The surface this binder covers is a mix of helices, loops and a strand, with hydrophobic side chains lying among charged ones. It belongs to a LuxR family transcriptional regulator from Muribaculaceae, and the sequence used may be just one domain of that protein.

Target sequence: MRIVIVTADTARAVGLRWVINHYFELEANVVAPIASVASEIDDSDTGATVYMVDADVWCSMADFFIPRRQRTIVIGTRAGMFSTVQSEGDMVEELRSRIDGMSAIAVEQSLPGLSHREVEVLRHIALGHLNKEIADALGISINTVLSHRKNITAKLGIRSASGLSVYAMMNGYLSPVEIQ

Starting minibinder, 94 residues: SKAKKLIKLAKSDKLSKEEKKLARNFLVFIGFMFGYDVDMEDDSEEDFEEMENFLEDIEESEDQGESLKDMIEIALKAFKNQPRLYEGLEEIAQ

Co-folded model of the target and the binder:
Amino acid sequence: MRIVIVTADTARAVGLRWVINHYFELEANVVAPIASVASEIDDSDTGATVYMVDADVWCSMADFFIPRRQRTIVIGTRAGMFSTVQSEGDMVEELRSRIDGMSAIAVEQSLPGLSHREVEVLRHIALGHLNKEIADALGISINTVLSHRKNITAKLGIRSASGLSVYAMMNGYLSPVEIQ
Amino acid sequence: SKAKKLIKLAKSDKLSKEEKKLARNFLVFIGFMFGYDVDMEDDSEEDFEEMENFLEDIEESEDQGESLKDMIEIALKAFKNQPRLYEGLEEIAQ
């Protein structure tokens, strides 16, 4: 695993590289967010690449980041983003949690094209949870749960909860122990 | 509502093909940040309707009502060199 940091903020780049090198023993490369950056990023690497990118840079370079979104950490101050305005210890703890979460998703990559949120919804469906229970557990609206179910159904071609449960077990999302 | 205005902007005949793609990519970004993986490659009315419903859910949440404003501010920074898109986003931010 290697980390590519895409930011125009030099202090952010230096600070993040130091944190990654010091606490994670990972290769960290800094790349300027310029028009040619996509051609300069080596996608032929056989290892997993994780991107750390400023929110506005993500938006301006969306053609590059949309296909890679499940392995992208967005830097910003809003909820859901990785903040660089927190303590060193809090930054390290959050970054470790996000990297560990990305490793868990990589293990589940046998599922065709499901997002992280869709995988979470699939697990809840397979456990027999109601849409309201799923919404409460994930902190989202029932309408958003229904949209995720529609996307899952379309991607997998499976409409029944029992079919989704079997699919999740066969593809390693659930063990027979978890269902029992 | 900001959700309806964002969808209207992304569909606007005033925007070029390239500007419409940037606007759609911004909607996908919002989805990504809130755990909603949407595919808007083909501009289908169904995709726009689903995105609108999702954005309305965000906007109606008391804890997340300011979240669309924050996302629009990010877009304003990202698209400062896209005058028509910038102007449309600026009007929505008000």

Every structure and binding effect described here is computed, and none is measured. At the outset, binder helices 2 and 4 lie against the target around Ala55 to Met81, while a binder loop and helix 3 reach the target's Ser141 to Lys155 region. Each round makes substitutions in the binder, starting from the current lead.

## Round 1: Phe32Lys and Met71Tyr

With Phe32Lys and Met71Tyr, the modelled interface deteriorates sharply, and no reliable binding arrangement emerges. In the starting design, Phe32 rests on the target's Arg69, and Met71 on its Arg78 and Met81. Lysine could be repelled by Arg69, and tyrosine is more rigid than methionine, but the pair cannot be judged separately.

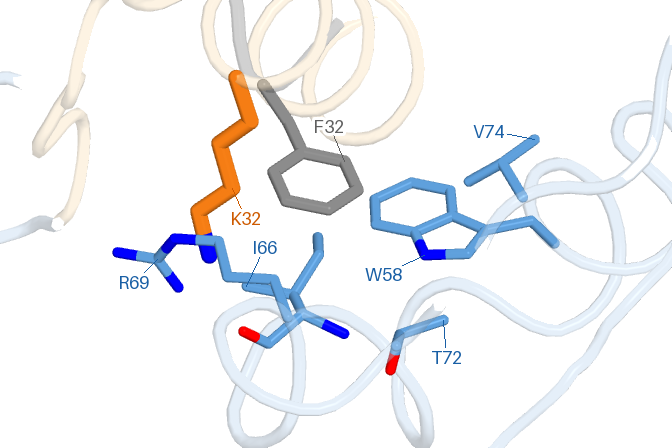
Phe32Lys, overlaid on the earlier pose near target Trp58, Arg69 and Val74, with the old side chain gray, the new one orange and target residues blue. These views use one predicted model apiece and draw its polar contacts as dashes; the discussion ignores those that don't recur across predictions.

## Round 2: Phe34Val, Glu46Asp and Asp70Ile

Phe34Val, Glu46Asp and Asp70Ile make the modelled interface deteriorate badly, leaving the binder's placement uncertain. Originally, Phe34 and Glu46 only graze the target's Arg117 and Lys150, respectively, while Asp70 lies against its Arg78. Removing a negative charge beside that arginine is one plausible cost.

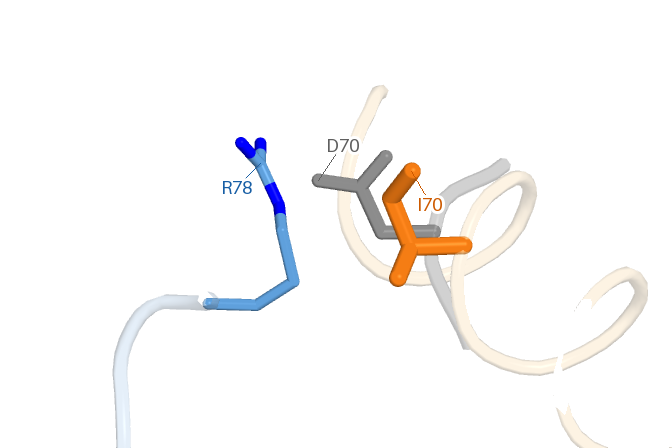
Asp70Ile beside target Arg78.

## Round 3: Gly35Leu, Tyr36Ile and Ala78Leu

Under Gly35Leu, Tyr36Ile and Ala78Leu, the modelled interface deteriorates so far that no dependable pose remains. In the current lead, Gly35 brushes the target's Arg117 and His148, Tyr36 meets its Ser147 and His148, and Ala78 sits against its Asp56. Leucine may crowd either small site, and replacing glycine also restricts how the loop can turn.

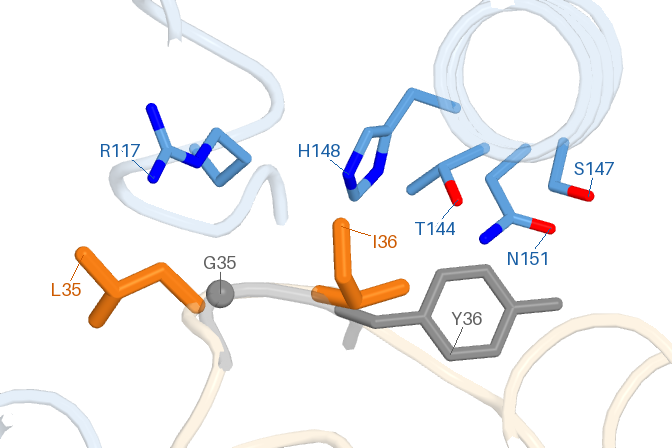
Gly35Leu and Tyr36Ile, overlaid on the earlier pose near target Arg117, Ser147 and His148.

## Round 4: Asn25Leu, Tyr36Phe and Lys77Ala

Asn25Leu, Tyr36Phe and Lys77Ala bring a steep deterioration of the modelled interface, with no trustworthy complex. Asn25 had lain against the target's Ala62 and Ile66 and hydrogen-bonded to its Asp63, while Lys77 formed a salt bridge with its Asp56. The new side chains can make neither polar interaction, and position 36 loses its hydroxyl too. The combined loss may be the problem.

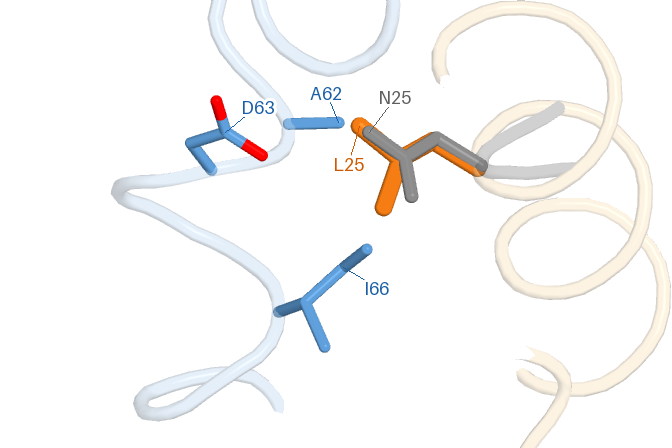
Asn25Leu, overlaid on the earlier pose near target Ala62, Asp63 and Ile66.

## Round 5: Phe32Asp, Met71Phe and Lys77Ser

After Phe32Asp, Met71Phe and Lys77Ser, the modelled interface is about the same, and the starting design remains the current lead. Asp32 keeps contact with the target's Arg69, whose charge may suit it. Phe71 retains the target's Met81 but loses its Arg78, and Ser77 trades the salt bridge with target Asp56 for a hydrogen bond. In this combination, neither a ring at 32 nor a charge at 77 is essential.

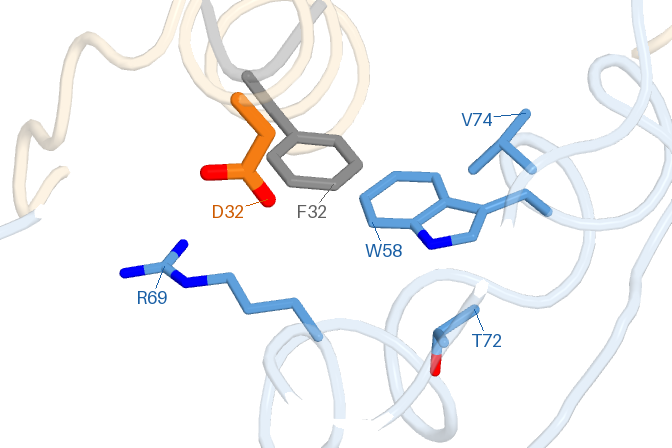
Phe32Asp near target Trp58, Arg69, Thr72 and Val74.

## Round 6: Phe29Gln and Ala78Lys

The modelled interface deteriorates severely with Phe29Gln and Ala78Lys, and the binder finds no convincing position. Phe29 had nestled among the target's Ala55, Trp58, Cys59, Val74 and Met81, a hydrophobic patch that would poorly satisfy glutamine's polar amide. Lys78 complements target Asp56 in charge but, like leucine earlier, may be too large.

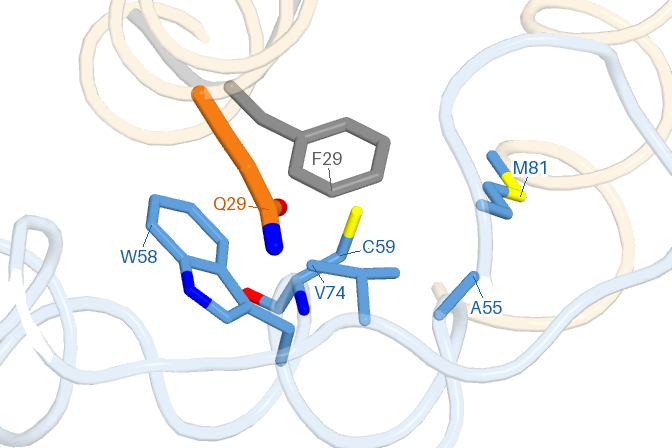
Phe29Gln, overlaid on the earlier pose among target Ala55, Trp58, Cys59, Val74 and Met81.

## Round 7: Phe34Tyr and Asp63Glu

With Phe34Tyr and Asp63Glu, the modelled interface improves, and this variant becomes the current lead. Position 34 gives up its faint contact with target Arg117, and neither Tyr34 nor the binder's loop residue Glu63 touches the target consistently. The binder settles differently, and Met71 leaves target Arg78. These contacts do not explain the gain.

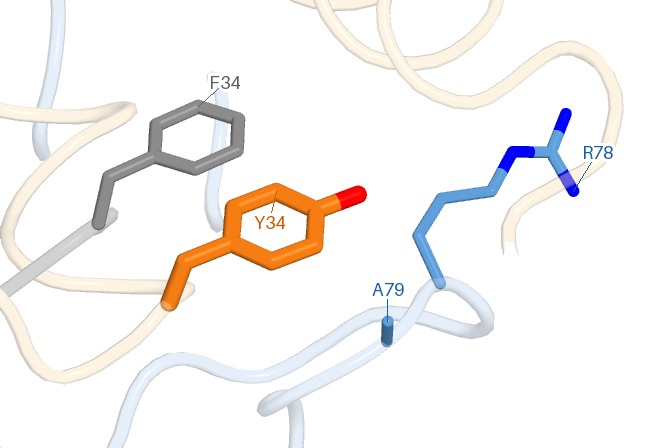
Phe34Tyr near target Arg78 and Ala79.

## Round 8: Met33Leu, Tyr36Glu and Asp39Glu

Met33Leu, Tyr36Glu and Asp39Glu cause the modelled interface to deteriorate greatly. Leu33 keeps methionine's contacts with the target's Val74 and Met81, but neighbouring Phe29 loses Met81. Glu36 drops a light contact with target His148, and Glu39 only just reaches target Arg69. Branched leucine may disturb the hydrophobic fit, although the added negative charge in the loop could also matter.

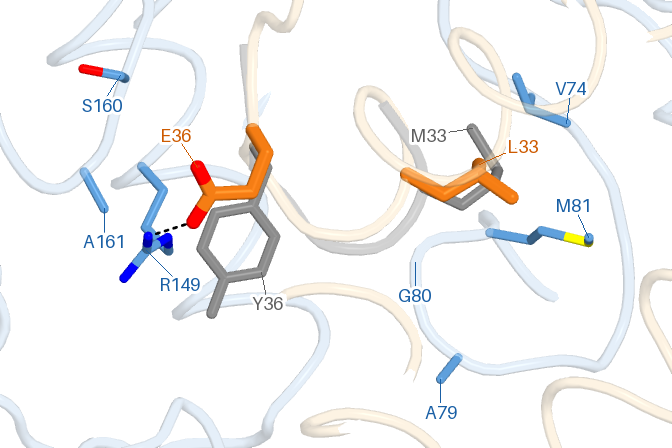
Met33Leu and Tyr36Glu, with the old binder overlaid on the new pose, and target Val74, Met81 and Arg149 among the residues drawn.

## Round 9: Val28Leu, Tyr34Trp and Lys77Met

Given Val28Leu, Tyr34Trp and Lys77Met, the modelled interface deteriorates markedly. Leu28 still meets target Ile66, Trp34 finds no lasting partner, and Met77 merely skims target Asp56, without the salt bridge. As the binder moves, Asn25 loses its hydrogen bond to target Asp63 and its contact with Ile66, and Met71 leaves target Met81. The longer Leu28 may displace helix 2, while Met77 offers Asp56 none of the polar partnership that lysine or serine can.

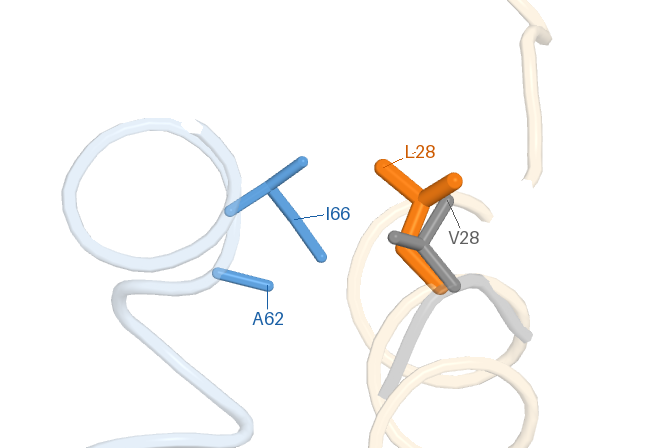
Val28Leu near target Ala62 and Ile66, with the old binder overlaid on the new pose.

## Round 10: Phe29Leu, Asp39Trp and Glu50Ser

A large deterioration of the modelled interface follows Phe29Leu, Asp39Trp and Glu50Ser. Leu29 holds the target's Trp58 and Cys59 but no longer reaches its Ala55, Val74 or Met81. Trp39 grazes target Arg69, Ser50 loses target Ser147, and Ile74 leaves target Asp56 as the binder repositions. The reduced reach of Leu29 suggests that this patch needs size and shape as well as hydrophobicity.

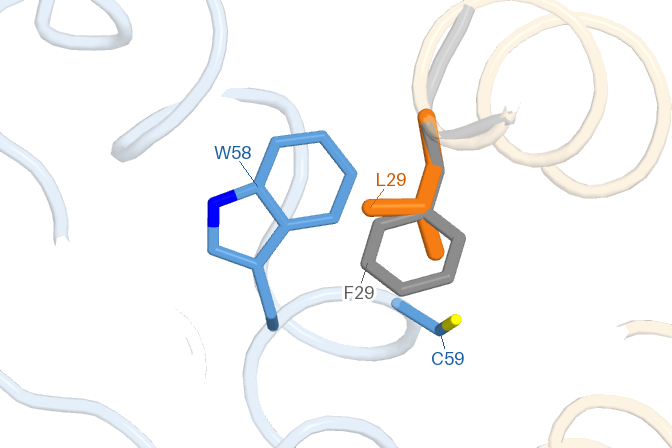
Phe29Leu beside target Trp58 and Cys59, with the old binder overlaid on the new pose.

## Round 11: Phe32Trp, Val38Ile and Phe79Tyr

The modelled interface improves with Phe32Trp, Val38Ile and Phe79Tyr, and all three join the current lead. Phe32 had come to touch the target's Trp58 and Arg69, and the broader Trp32 adds its Thr72 and Val74. Ile38 now brushes target Arg69 and Asn151. Tyr79 keeps the ring against target Cys59 and adds a hydrogen bond to that residue's backbone, while binder Asp57 gains one to target Ser141. Wider coverage and added hydrogen bonding plausibly share the credit.

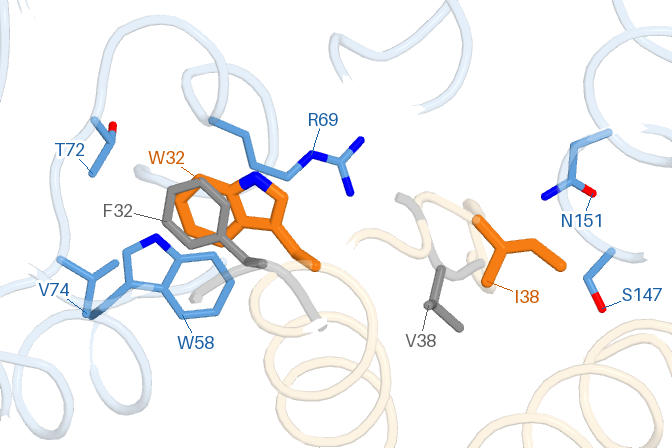
Phe32Trp and Val38Ile near target Trp58, Arg69, Thr72, Val74 and Asn151.

## Round 12: Asp57Asn and Tyr79Lys

On making Asp57Asn and Tyr79Lys, the modelled interface deteriorates drastically, and the predicted placement becomes unreliable. Asparagine could in principle keep Asp57's hydrogen bond to target Ser141, though without the charge. Lysine lacks the ring that both phenylalanine and tyrosine set against target Cys59, making it the likelier cause, though this is not isolated.

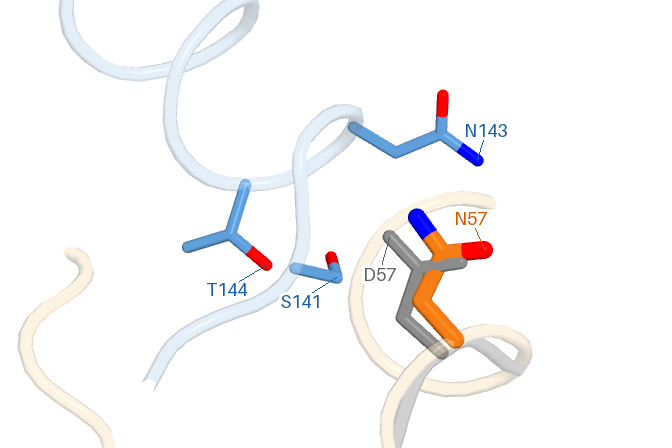
Asp57Asn, overlaid on the earlier pose near target Ser141, Asn143 and Thr144.

## Round 13: Phe26His, Tyr36Leu and Glu50Arg

Phe26His, Tyr36Leu and Glu50Arg leave the modelled interface essentially unchanged, and they are not kept. His26 grazes target Cys59 as phenylalanine did. Leu36 loses target His148, and Arg50 loses the salt bridge that Glu50 makes with target Lys150 in the current lead. Binder Asp37 also moves away from the like-charged target Glu118, which may offset those losses. Neither lost contact appears indispensable.

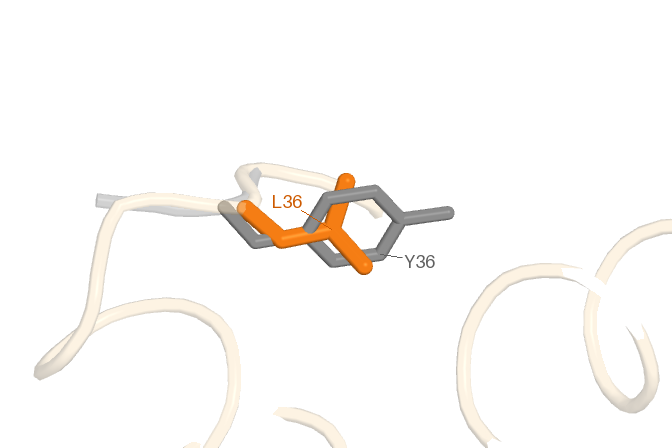
Tyr36Leu, with the old binder overlaid on the new pose and no target residue near enough to draw.

## Round 14: Glu19Asp, Val28Thr and Asp39Val

Following Glu19Asp, Val28Thr and Asp39Val, the modelled interface improves, and all three are carried forward. Position 19 remains out of regular contact. Thr28, similar in shape to valine, stays against target Ile66, and Val39 now joins it, where aspartate had no stable partner. A compact hydrophobic residue may suit this spot better than glutamate or tryptophan.

The binder also reseats itself. Trp32 exchanges the target's Trp58 and Thr72 for its Gln70 and Lys150, Ile38 reaches its Arg159, and Asn25 loses the hydrogen bond to its Asp63. The gain may owe something to this rearrangement.

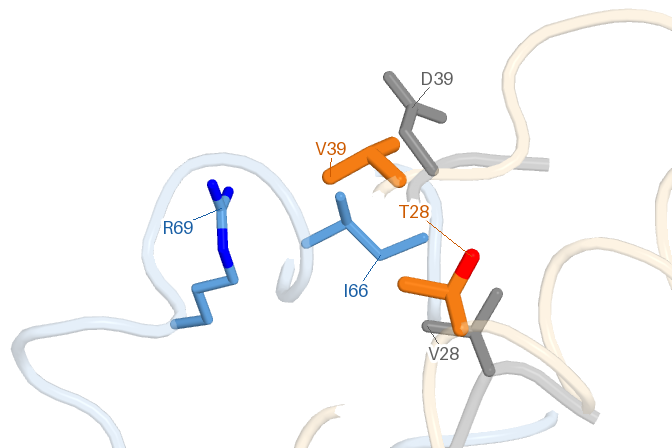
Val28Thr and Asp39Val near target Ile66 and Arg69.

## Round 15: Gly35Ser, Glu46Gln and Asp47Ala

With Gly35Ser, Glu46Gln and Asp47Ala, the modelled interface deteriorates heavily, yielding no credible pose. In the current lead, Gly35 lightly meets the target's Leu146 and Lys150, Glu46 has no consistent partner, and Asp47 forms a salt bridge with target Arg159. Alanine cannot make that bridge, and serine, like leucine before it, may strain the loop.

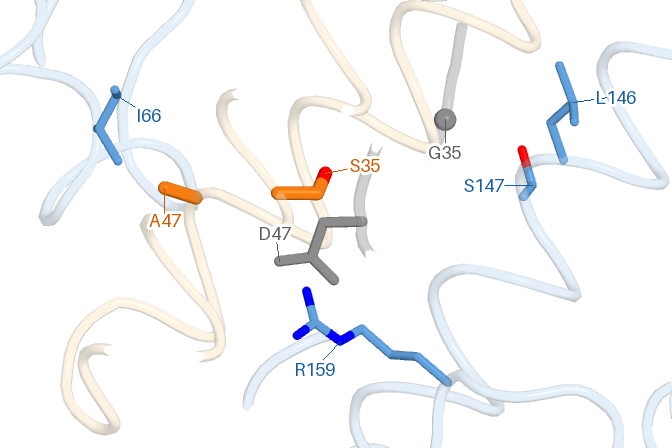
Gly35Ser and Asp47Ala, overlaid on the earlier pose near target Leu146, Ser147 and Arg159.

## What the predictions favor

The best design comes from round 14 and carries Glu19Asp, Val28Thr, Phe32Trp, Phe34Tyr, Val38Ile, Asp39Val, Asp63Glu and Phe79Tyr. Its modelled interface is greatly improved over the start and is predicted with confidence.

Final sequence: SKAKKLIKLAKSDKLSKEDKKLARNFLTFIGWMYGYDIVMEDDSEEDFEEMENFLEDIEESEEQGESLKDMIEIALKAYKNQPRLYEGLEEIAQ

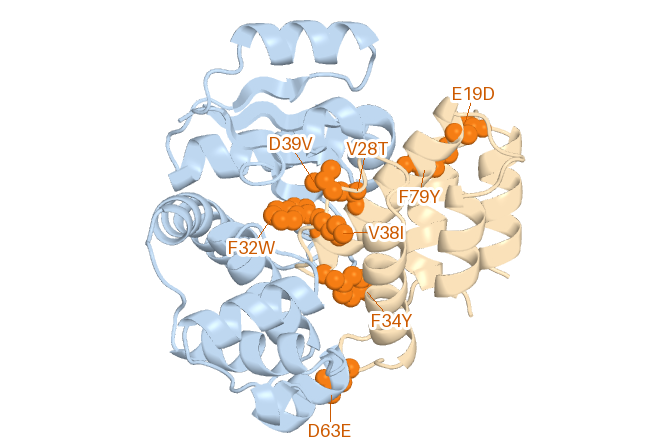
The final complex, with the target pale blue, the binder pale orange and side chains that differ from the start as orange spheres.

The predictions favor a hydrophobic centre, with binder Phe29 spanning the target's Ala55, Trp58, Cys59, Val74 and Met81, supported by Met33, Met71 and Ile74. Compact side chains at binder positions 28 and 39 suit target Ile66, alongside Asn25. Binder Trp32 covers target Arg69, though aspartate is tolerated in one combination. Binder Tyr79 offers target Cys59 both a ring and a hydrogen bond, and Tyr34 ends up against target Ala79.

Around this centre, the predictions favor complementary charges: binder Lys21 pairs with target Asp63, and binder Asp37, Asp47 and Asp70 with target Arg69, Arg159 and Arg78, respectively. A polar side chain at binder position 77 seems to suit target Asp56.

Because substitutions always come in groups, the cautions are inferences. In the binder, avoid a smaller or polar residue at 29, added bulk at 28, 35 or 78, loss of the ring at 79, and removal of the acidic side chains that face the target's arginines.